Side-chain swaps in a minibinder against a polyketide cyclase

The surface that the binder covers on this polyketide cyclase from Pseudomonadota is made mostly of helices and the loops around them, with a mixture of polar and nonpolar side chains. The binder is a helical protein of 68 residues. Every complex described here is a computed model, and every outcome is a prediction drawn from such models, not a measurement.

Target sequence: MFQALHQHLSGEFTLPLDIDSAYPLFTPSGETLWVPDWQPQYFHPANGHTSAGMVFSTGHGGETTLWTLADYDPASYRYCYVRVTPGSRLVQVAVSCQALDAANTRVCVSYTLTGLSEAGNVAIRDFATGYHAMLAEWRSLILAWRDSTGQP

Starting binder sequence: GLSFDEFKERYSHFKDLSFLELLYIYDVADYLEDKTKEEKKEVIEKIRKRSEKIANYLEYVIEDLENE

Modelled complex:
């Protein structure tokens, strides 16, 4: 009998950005600025405006992943995405931002992952091993993007 | 509504906003487009508790777009 792995991972990092600059980085369009090979294909809305219930897909390594933005509250600085890689895993990605001060933001990221197959369970275990290194890399990629554009 | 490129051009005279702050205002203004006047006011005041600057710009953008 297949037993689905279920894991919750949480972590945070600080960006030297005000909260109103940090928050939009984690929309699908915002991630095009700093995530390598991030090319969302939007189904709804077709123009890719960030909105609750939006649906898009991404591809990586021969896998297609389907996403929806399940919770979107820009006044409260939160996102909750649900994404499925069919036959592999379903993932909830929650991002929240908190102002530390006028120029610095804490970004909290949590992943809740459920395996849909033995291969999906393996992918989740591998992801968990590298989770905090991934968050450190997110910070590095964002800062590299900012430095390349001359943004303060 | 406007694309973000059109939005940037229309409000290019805004000073003291980063590119990302402007993107935030764009996203919130779009989010608020189909809300009631009272709902818009509630959101703006929630933002104002954190940033009077962003709230003032957001208010201006909403009023400017509504007078089109």
């Amino acid at each position: 009998m297949f037993q689905a792995l279920h894991q919750h991972l949480s972590g945070e990092f600080t960006l030297p950005l005000d909260i109103d600059s940090a928050y939009p980085l984690f929309t699908p369009s915002g991630e095009t600025l700093w995530v390598p090979d991030w090319q969302p294909q939007y189904f709804h809305p077709a123009n890719g405006h960030t909105s609750a219930g939006m649906v898009f897909s991404t591809g990586h390594g021969g896998e297609t992943t389907l996403w929806t933005l399940a919770d979107y509250d820009p006044a409260s600085y939160r996102y909750c995405y649900v994404r499925v890689t069919p036959g592999s895993r379903l993932v909830q990605v929650a991002v929240s931002c908190q102002a530390l001060d006028a120029a610095n933001t804490r970004v909290c990221v949590s992943y809740t992952l459920t395996g849909l197959s033995e291969a999906g369970n393996v992918a989740i275990r591998d992801f968990a091993t590298g989770y905090h290194a991934m968050l450190a890399e997110w910070r590095s990629l964002i800062l590299a993007w900012r430095d390349s554009t001359g943004q303060p | 509504g406007l694309s973000f490129d059109e939005f940037k051009e229309r409000y290019s005279h805004f000073k003291d906003l980063s590119f990302l702050e402007l993107l935030y205002i764009y996203d919130v203004a779009d989010y608020l487009e189909d809300k009631t006047k009272e709902e818009k006011k509630e959101v703006i005041e929630k933002i104002r508790k954190r940033s009077e600057k962003i709230a003032n710009y957001l208010e201006y953008v909403i009023e400017d777009l509504e007078n089109e």

Each mutant is built on the best design so far, called the reference, and compared with it. The starting binder is the first reference, and its position on the target is uncertain.

The first mutant combines p.Phe19Tyr in helix 2 with p.Ile47Asp in helix 3, and it scores below the reference. Both swaps add polarity, one through a hydroxyl and the other through a charge. Neither design docks reliably, so no contact explains the drop.

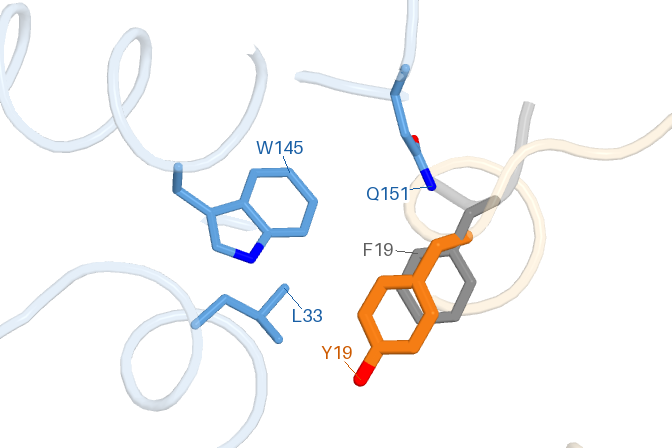
The p.Phe19Tyr swap near target Leu33, Trp145 and Gln151, with the old side chain gray, the new one orange and target residues blue. Dashes in these pictures mark polar contacts in a single prediction; the discussion ignores those that don't recur across predictions.

With p.Glu21Tyr in helix 2 and p.Arg50Phe in helix 3, predicted affinity falls. Two charged side chains become aromatic rings, but the docking stays uncertain and neither swap can be singled out.

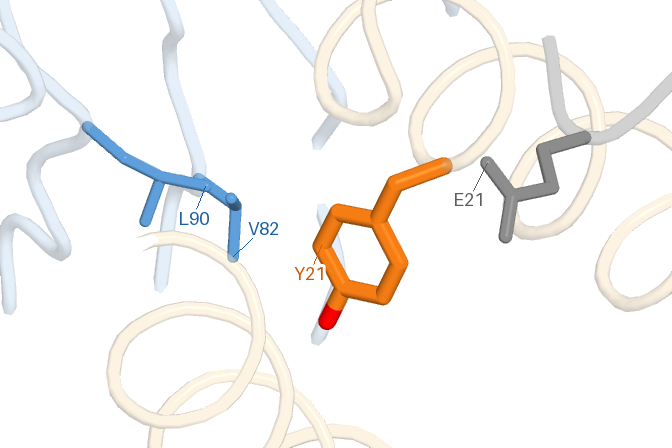
The p.Glu21Tyr swap near target Val82 and Leu90, with the old binder laid onto the new pose.

The helix 4 swap p.Ile54Tyr is inferior by the score. A larger ring with a polar tip may fit less well than the branched isoleucine, though there is no dependable complex in which to check this.

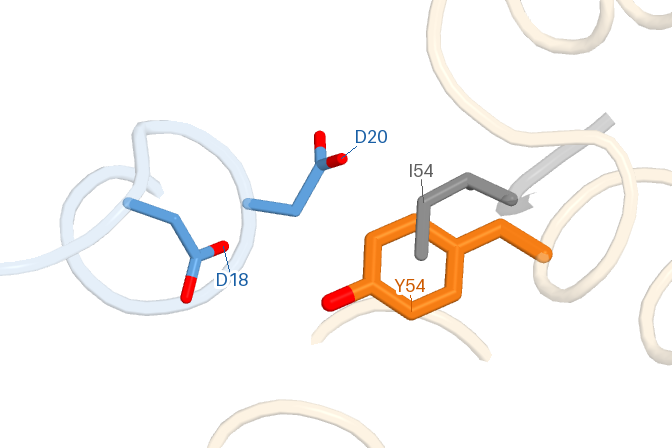
The p.Ile54Tyr swap with target Asp18 and Asp20.

In helix 2, p.Asp30Ser leaves the score about where it was. Serine removes the negative charge and shortens the side chain, and the binder still has no settled position. The reference is unchanged.

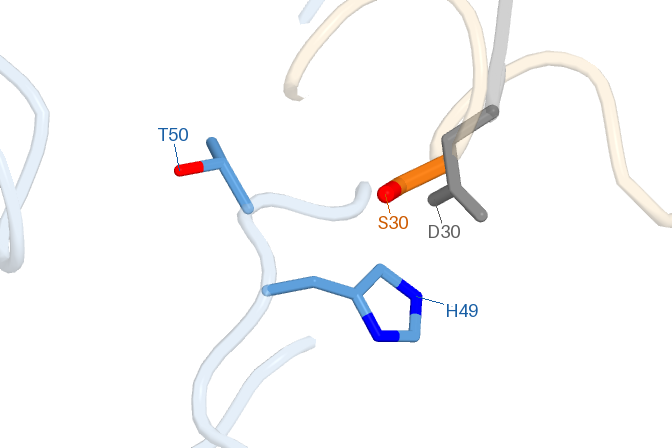
The p.Asp30Ser swap beside target His49 and Thr50.

A mutant carrying p.Leu20Ala and p.Val28Ile, both in helix 2, is predicted to bind more weakly. One nonpolar side chain shrinks considerably while the other gains a carbon. Lost hydrophobic surface is a possible cause, but the swaps come together and the placement is unreliable.

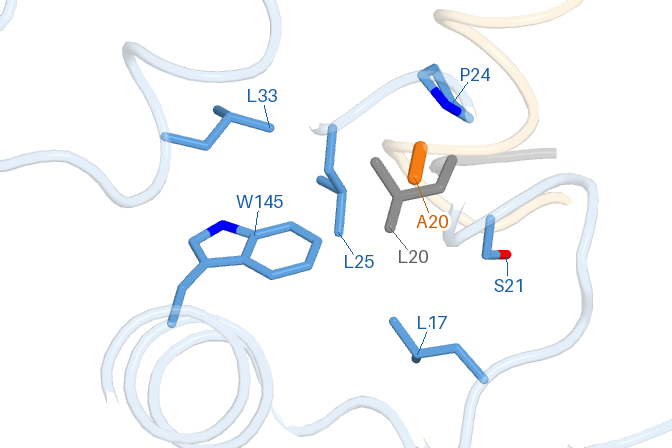
The p.Leu20Ala swap among target Leu17, Ser21, Pro24, Leu25, Leu33 and Trp145.

Predicted affinity also falls with p.Tyr31Val in helix 2 and p.Lys46Ile in helix 3. A ring and a flexible cation give way to beta-branched residues, which generally suit helices less well. No trustworthy contacts are available to test that explanation.

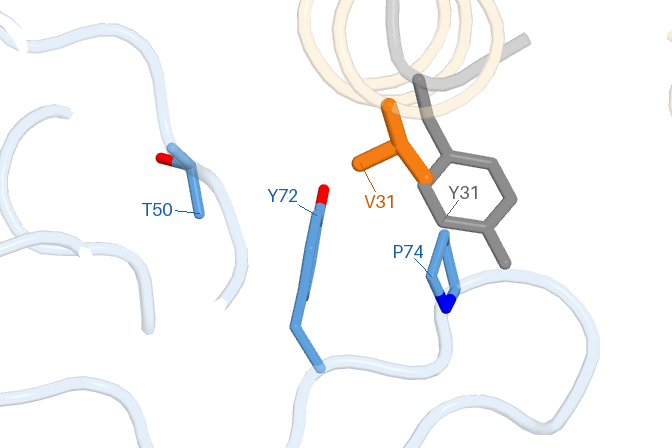
The p.Tyr31Val swap with target Thr50, Tyr72 and Pro74.

The helix 2 swap p.Tyr26His scores level with the reference and is not kept. Histidine is a smaller ring that can still form hydrogen bonds, and the docking is as uncertain with it as with tyrosine.

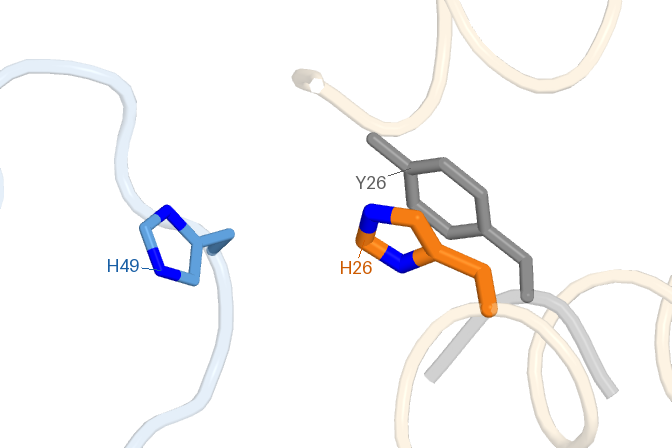
The p.Tyr26His swap next to target His49.

Pairing p.Ser18Lys, in the loop before helix 2, with p.Tyr31Phe in that helix makes little difference to the score. This mutant does take up a defined position. Its Lys18 forms a salt bridge with target Asp18 and rests against target Pro152, while its Phe31 lies on target Tyr72 and Pro74. These contacts look chemically sensible, yet they bring no clear predicted gain, and neither swap is carried forward.

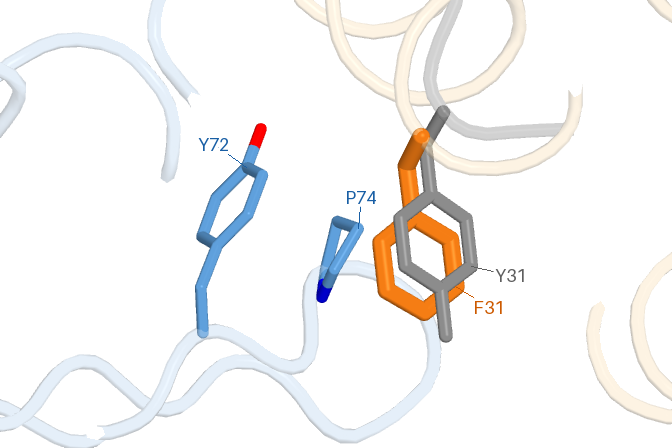
The p.Tyr31Phe swap with target Tyr72 and Pro74.

In the binder's N-terminal loop, p.Leu2Tyr has no appreciable effect on the score. An aromatic ring in place of the aliphatic side chain leaves the binder's position unresolved.

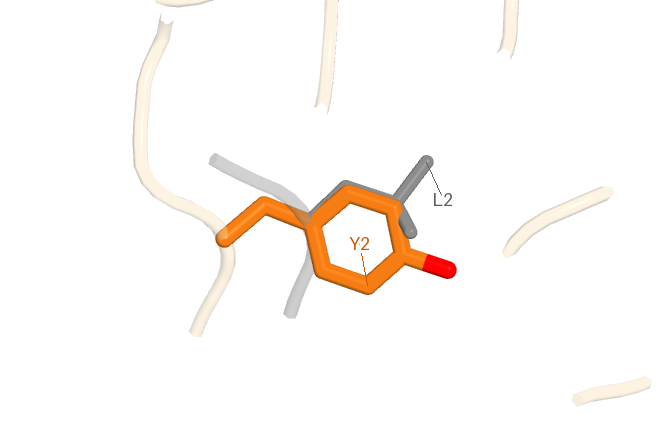
The p.Leu2Tyr swap, with no target residue close enough to be drawn.

Together, p.Phe19Leu and p.Glu21Met in helix 2 are inferior by the score. The mutant loses a ring at one position and a charge at the other. It docks no more convincingly than the reference, so the cause remains open.

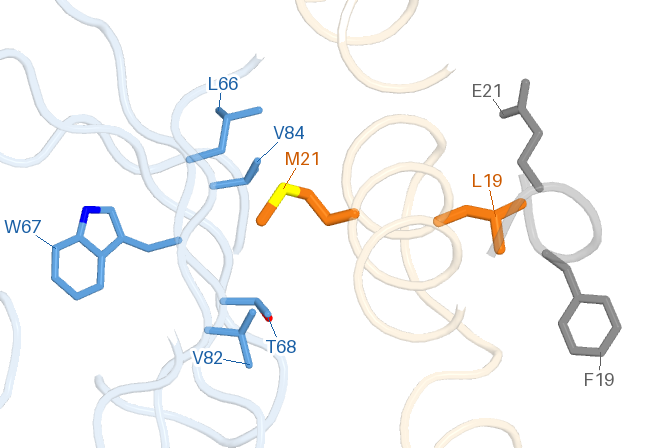
The p.Phe19Leu and p.Glu21Met swaps near target Leu66, Trp67, Thr68, Val82 and Val84, with the old binder laid onto the new pose.

The mutant with p.Leu20Ile in helix 2 and p.Lys46Glu in helix 3 scores below the reference. The first swap moves a branch closer to the backbone and the second reverses a charge. Either could matter, and the uncertain models cannot tell them apart.

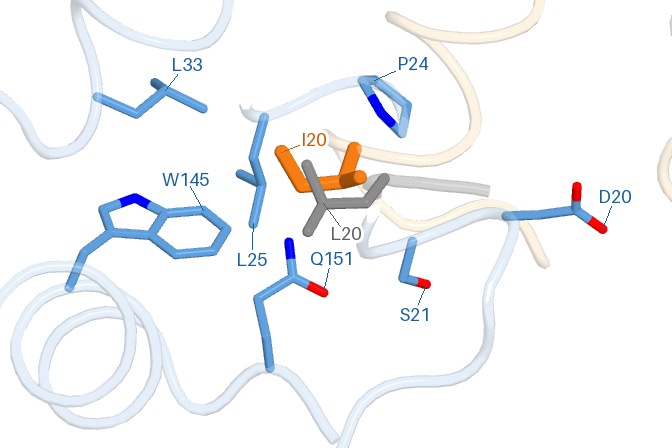
The p.Leu20Ile swap among target Asp20, Ser21, Pro24, Leu25, Leu33, Trp145 and Gln151.

With p.Asp27Ala in helix 2, the binder is predicted to bind more weakly. Alanine generally favors a helix, so the loss suggests that the carboxylate contributes something, although no reliable contact shows what. The starting binder remains the reference.

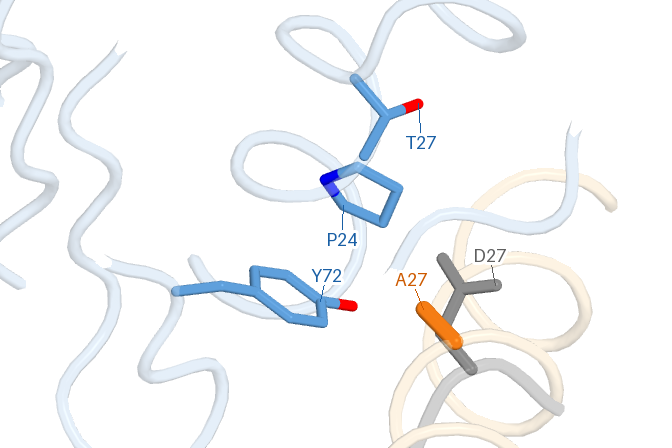
The p.Asp27Ala swap with target Pro24, Thr27 and Tyr72.

The helix 2 swap p.Asp30Asn scores far above the reference. The binder goes from an uncertain placement to a defined one, with Asn30 lying against His49 in a target loop. Serine also removes the charge at this position and gives no gain, so neutrality alone seems insufficient. The likelier reading is that a neutral amide with the reach of aspartate suits the histidine ring. This mutant becomes the reference.

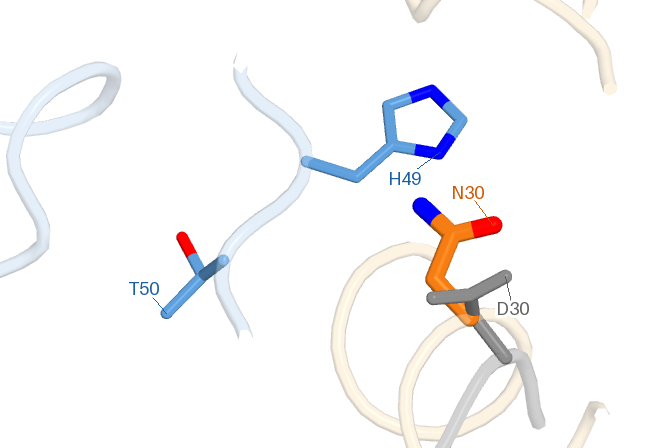
The p.Asp30Asn swap beside target His49 and Thr50.

Predicted affinity rises with p.Arg50Asn in helix 3. The long arginine lies across target Ile19 and Tyr77, whereas the asparagine gives up that packing and forms a hydrogen bond to target Asp20. A compact polar group may fit this spot more easily than a bulky one. That would agree with the earlier phenylalanine mutant, although its second swap clouds the comparison. Asn50 joins Asn30 in the reference.

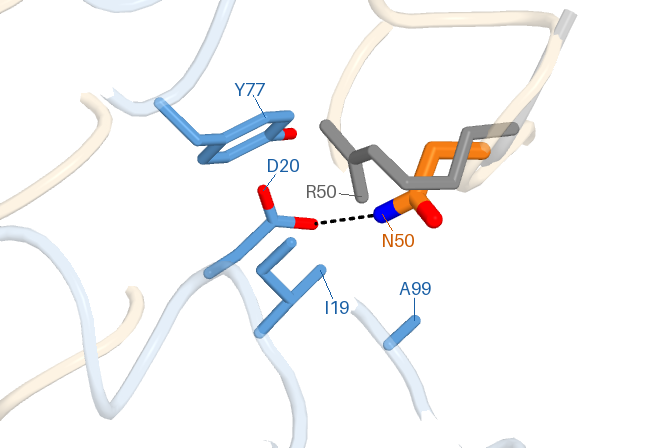
The p.Arg50Asn swap with target Ile19, Asp20, Tyr77 and Ala99.

In helix 1, p.Lys8Met scores about the same as the reference. Neither lysine nor methionine keeps a lasting contact with the target, which probably explains the indifference. Elsewhere, binder Glu21 stops packing against target Asp18, with no evident cost. The swap is not retained.

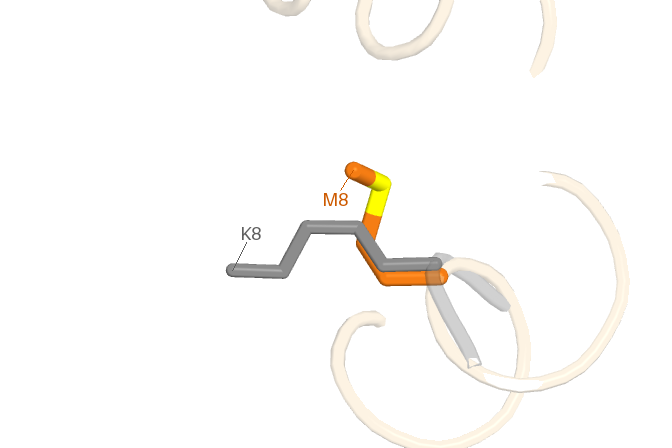
The p.Lys8Met swap, with no target residue near enough to be drawn.

The helix 2 pair p.Glu21Gln and p.Tyr24Arg is superior by the score. Binder Glu21 presses a negative charge close to target Asp18, and glutamine replaces that pairing with a hydrogen bond. Binder Tyr24 lies against target Asp20, Tyr23, Pro24, Pro74 and Tyr77, with hydrogen bonds to Tyr77 and the Pro74 backbone. Arginine keeps both bonds and all the packing except that on Pro74, and it adds a salt bridge to Asp20. Binder Asn50 also comes to rest on target Tyr77. Both swaps plausibly suit the acidic patch, but their shares of the gain cannot be separated. Both enter the reference.

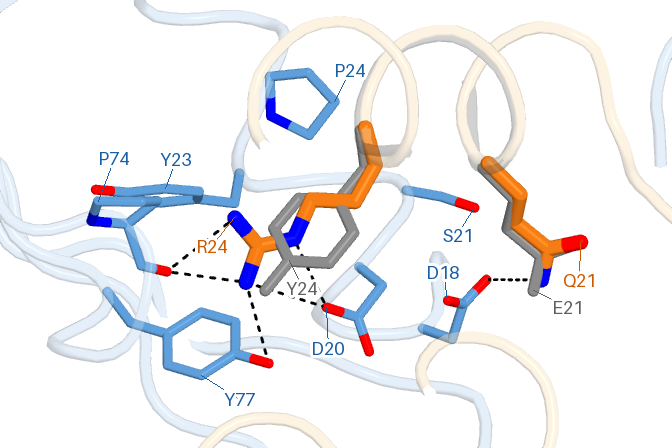
The p.Glu21Gln and p.Tyr24Arg swaps with target Asp18, Asp20, Ser21, Tyr23, Pro24, Pro74 and Tyr77.

With p.Arg24Met in helix 2, predicted affinity falls. Methionine covers the same target residues as arginine, namely Asp20, Tyr23, Pro24 and Tyr77. However, it loses the salt bridge to Asp20 and the hydrogen bonds to Tyr77 and the Pro74 backbone, and binder Ile47 loses touch with target Ala75. Filling the space appears insufficient without a polar tip, which both tyrosine and arginine supply. Arg24 stays.

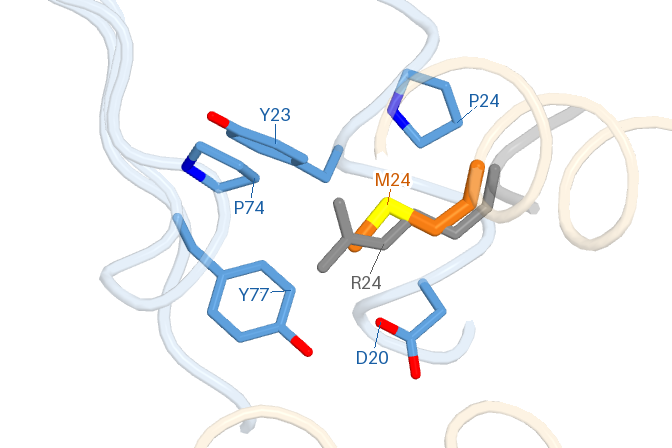
The p.Arg24Met swap with target Asp20, Tyr23, Pro24, Pro74 and Tyr77.

The best design overall carries p.Glu21Gln, p.Tyr24Arg, p.Asp30Asn and p.Arg50Asn. It scores far above the starting binder, and its interface is modeled with confidence.

Final binder sequence: GLSFDEFKERYSHFKDLSFLQLLRIYDVANYLEDKTKEEKKEVIEKIRKNSEKIANYLEYVIEDLENE

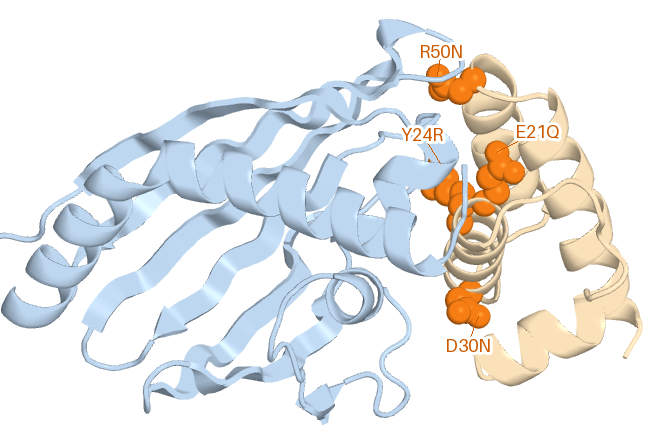
The whole final complex, with the target pale blue, the binder pale orange and the side chains that differ from the start as orange spheres.

The predictions favor a binder that presents helix 2 to this target, with well-matched polar groups at a few positions. Position 30 does best with asparagine against target His49, which also forms hydrogen bonds with binder Tyr26 and the backbone of binder Leu2. Position 24 favors a long side chain with a hydrogen-bonding tip, and arginine there reaches target Asp20, Tyr77 and the Pro74 backbone. Alongside it, a neutral amide at position 21 suits target Asp18. Position 50 prefers asparagine to arginine. In the final model it packs against target Ile19 and Tyr77, and its earlier bond to Asp20 is not seen.

Packing supplies the rest of the modeled interface. Binder Phe19 meets target Leu33 and Trp145, and binder Leu20 meets target Ser21, Leu25 and Trp145. On the same helix, Leu23 covers target Pro24, Val28 and Tyr31 share target Pro74, and Tyr31 also reaches target Tyr72. Binder Lys46 and Ile47 rest on target Ala75, and binder Ile54 on target Asp20.

The predictions argue against aspartate or serine at binder position 30, methionine at 24, alanine at 27 and tyrosine at 54. Evidence against an acid at 21, or against altering Phe19 and Leu20, comes from paired swaps and is weaker, but the models favor keeping negative charge away from the target's aspartates and leaving those hydrophobic side chains in place.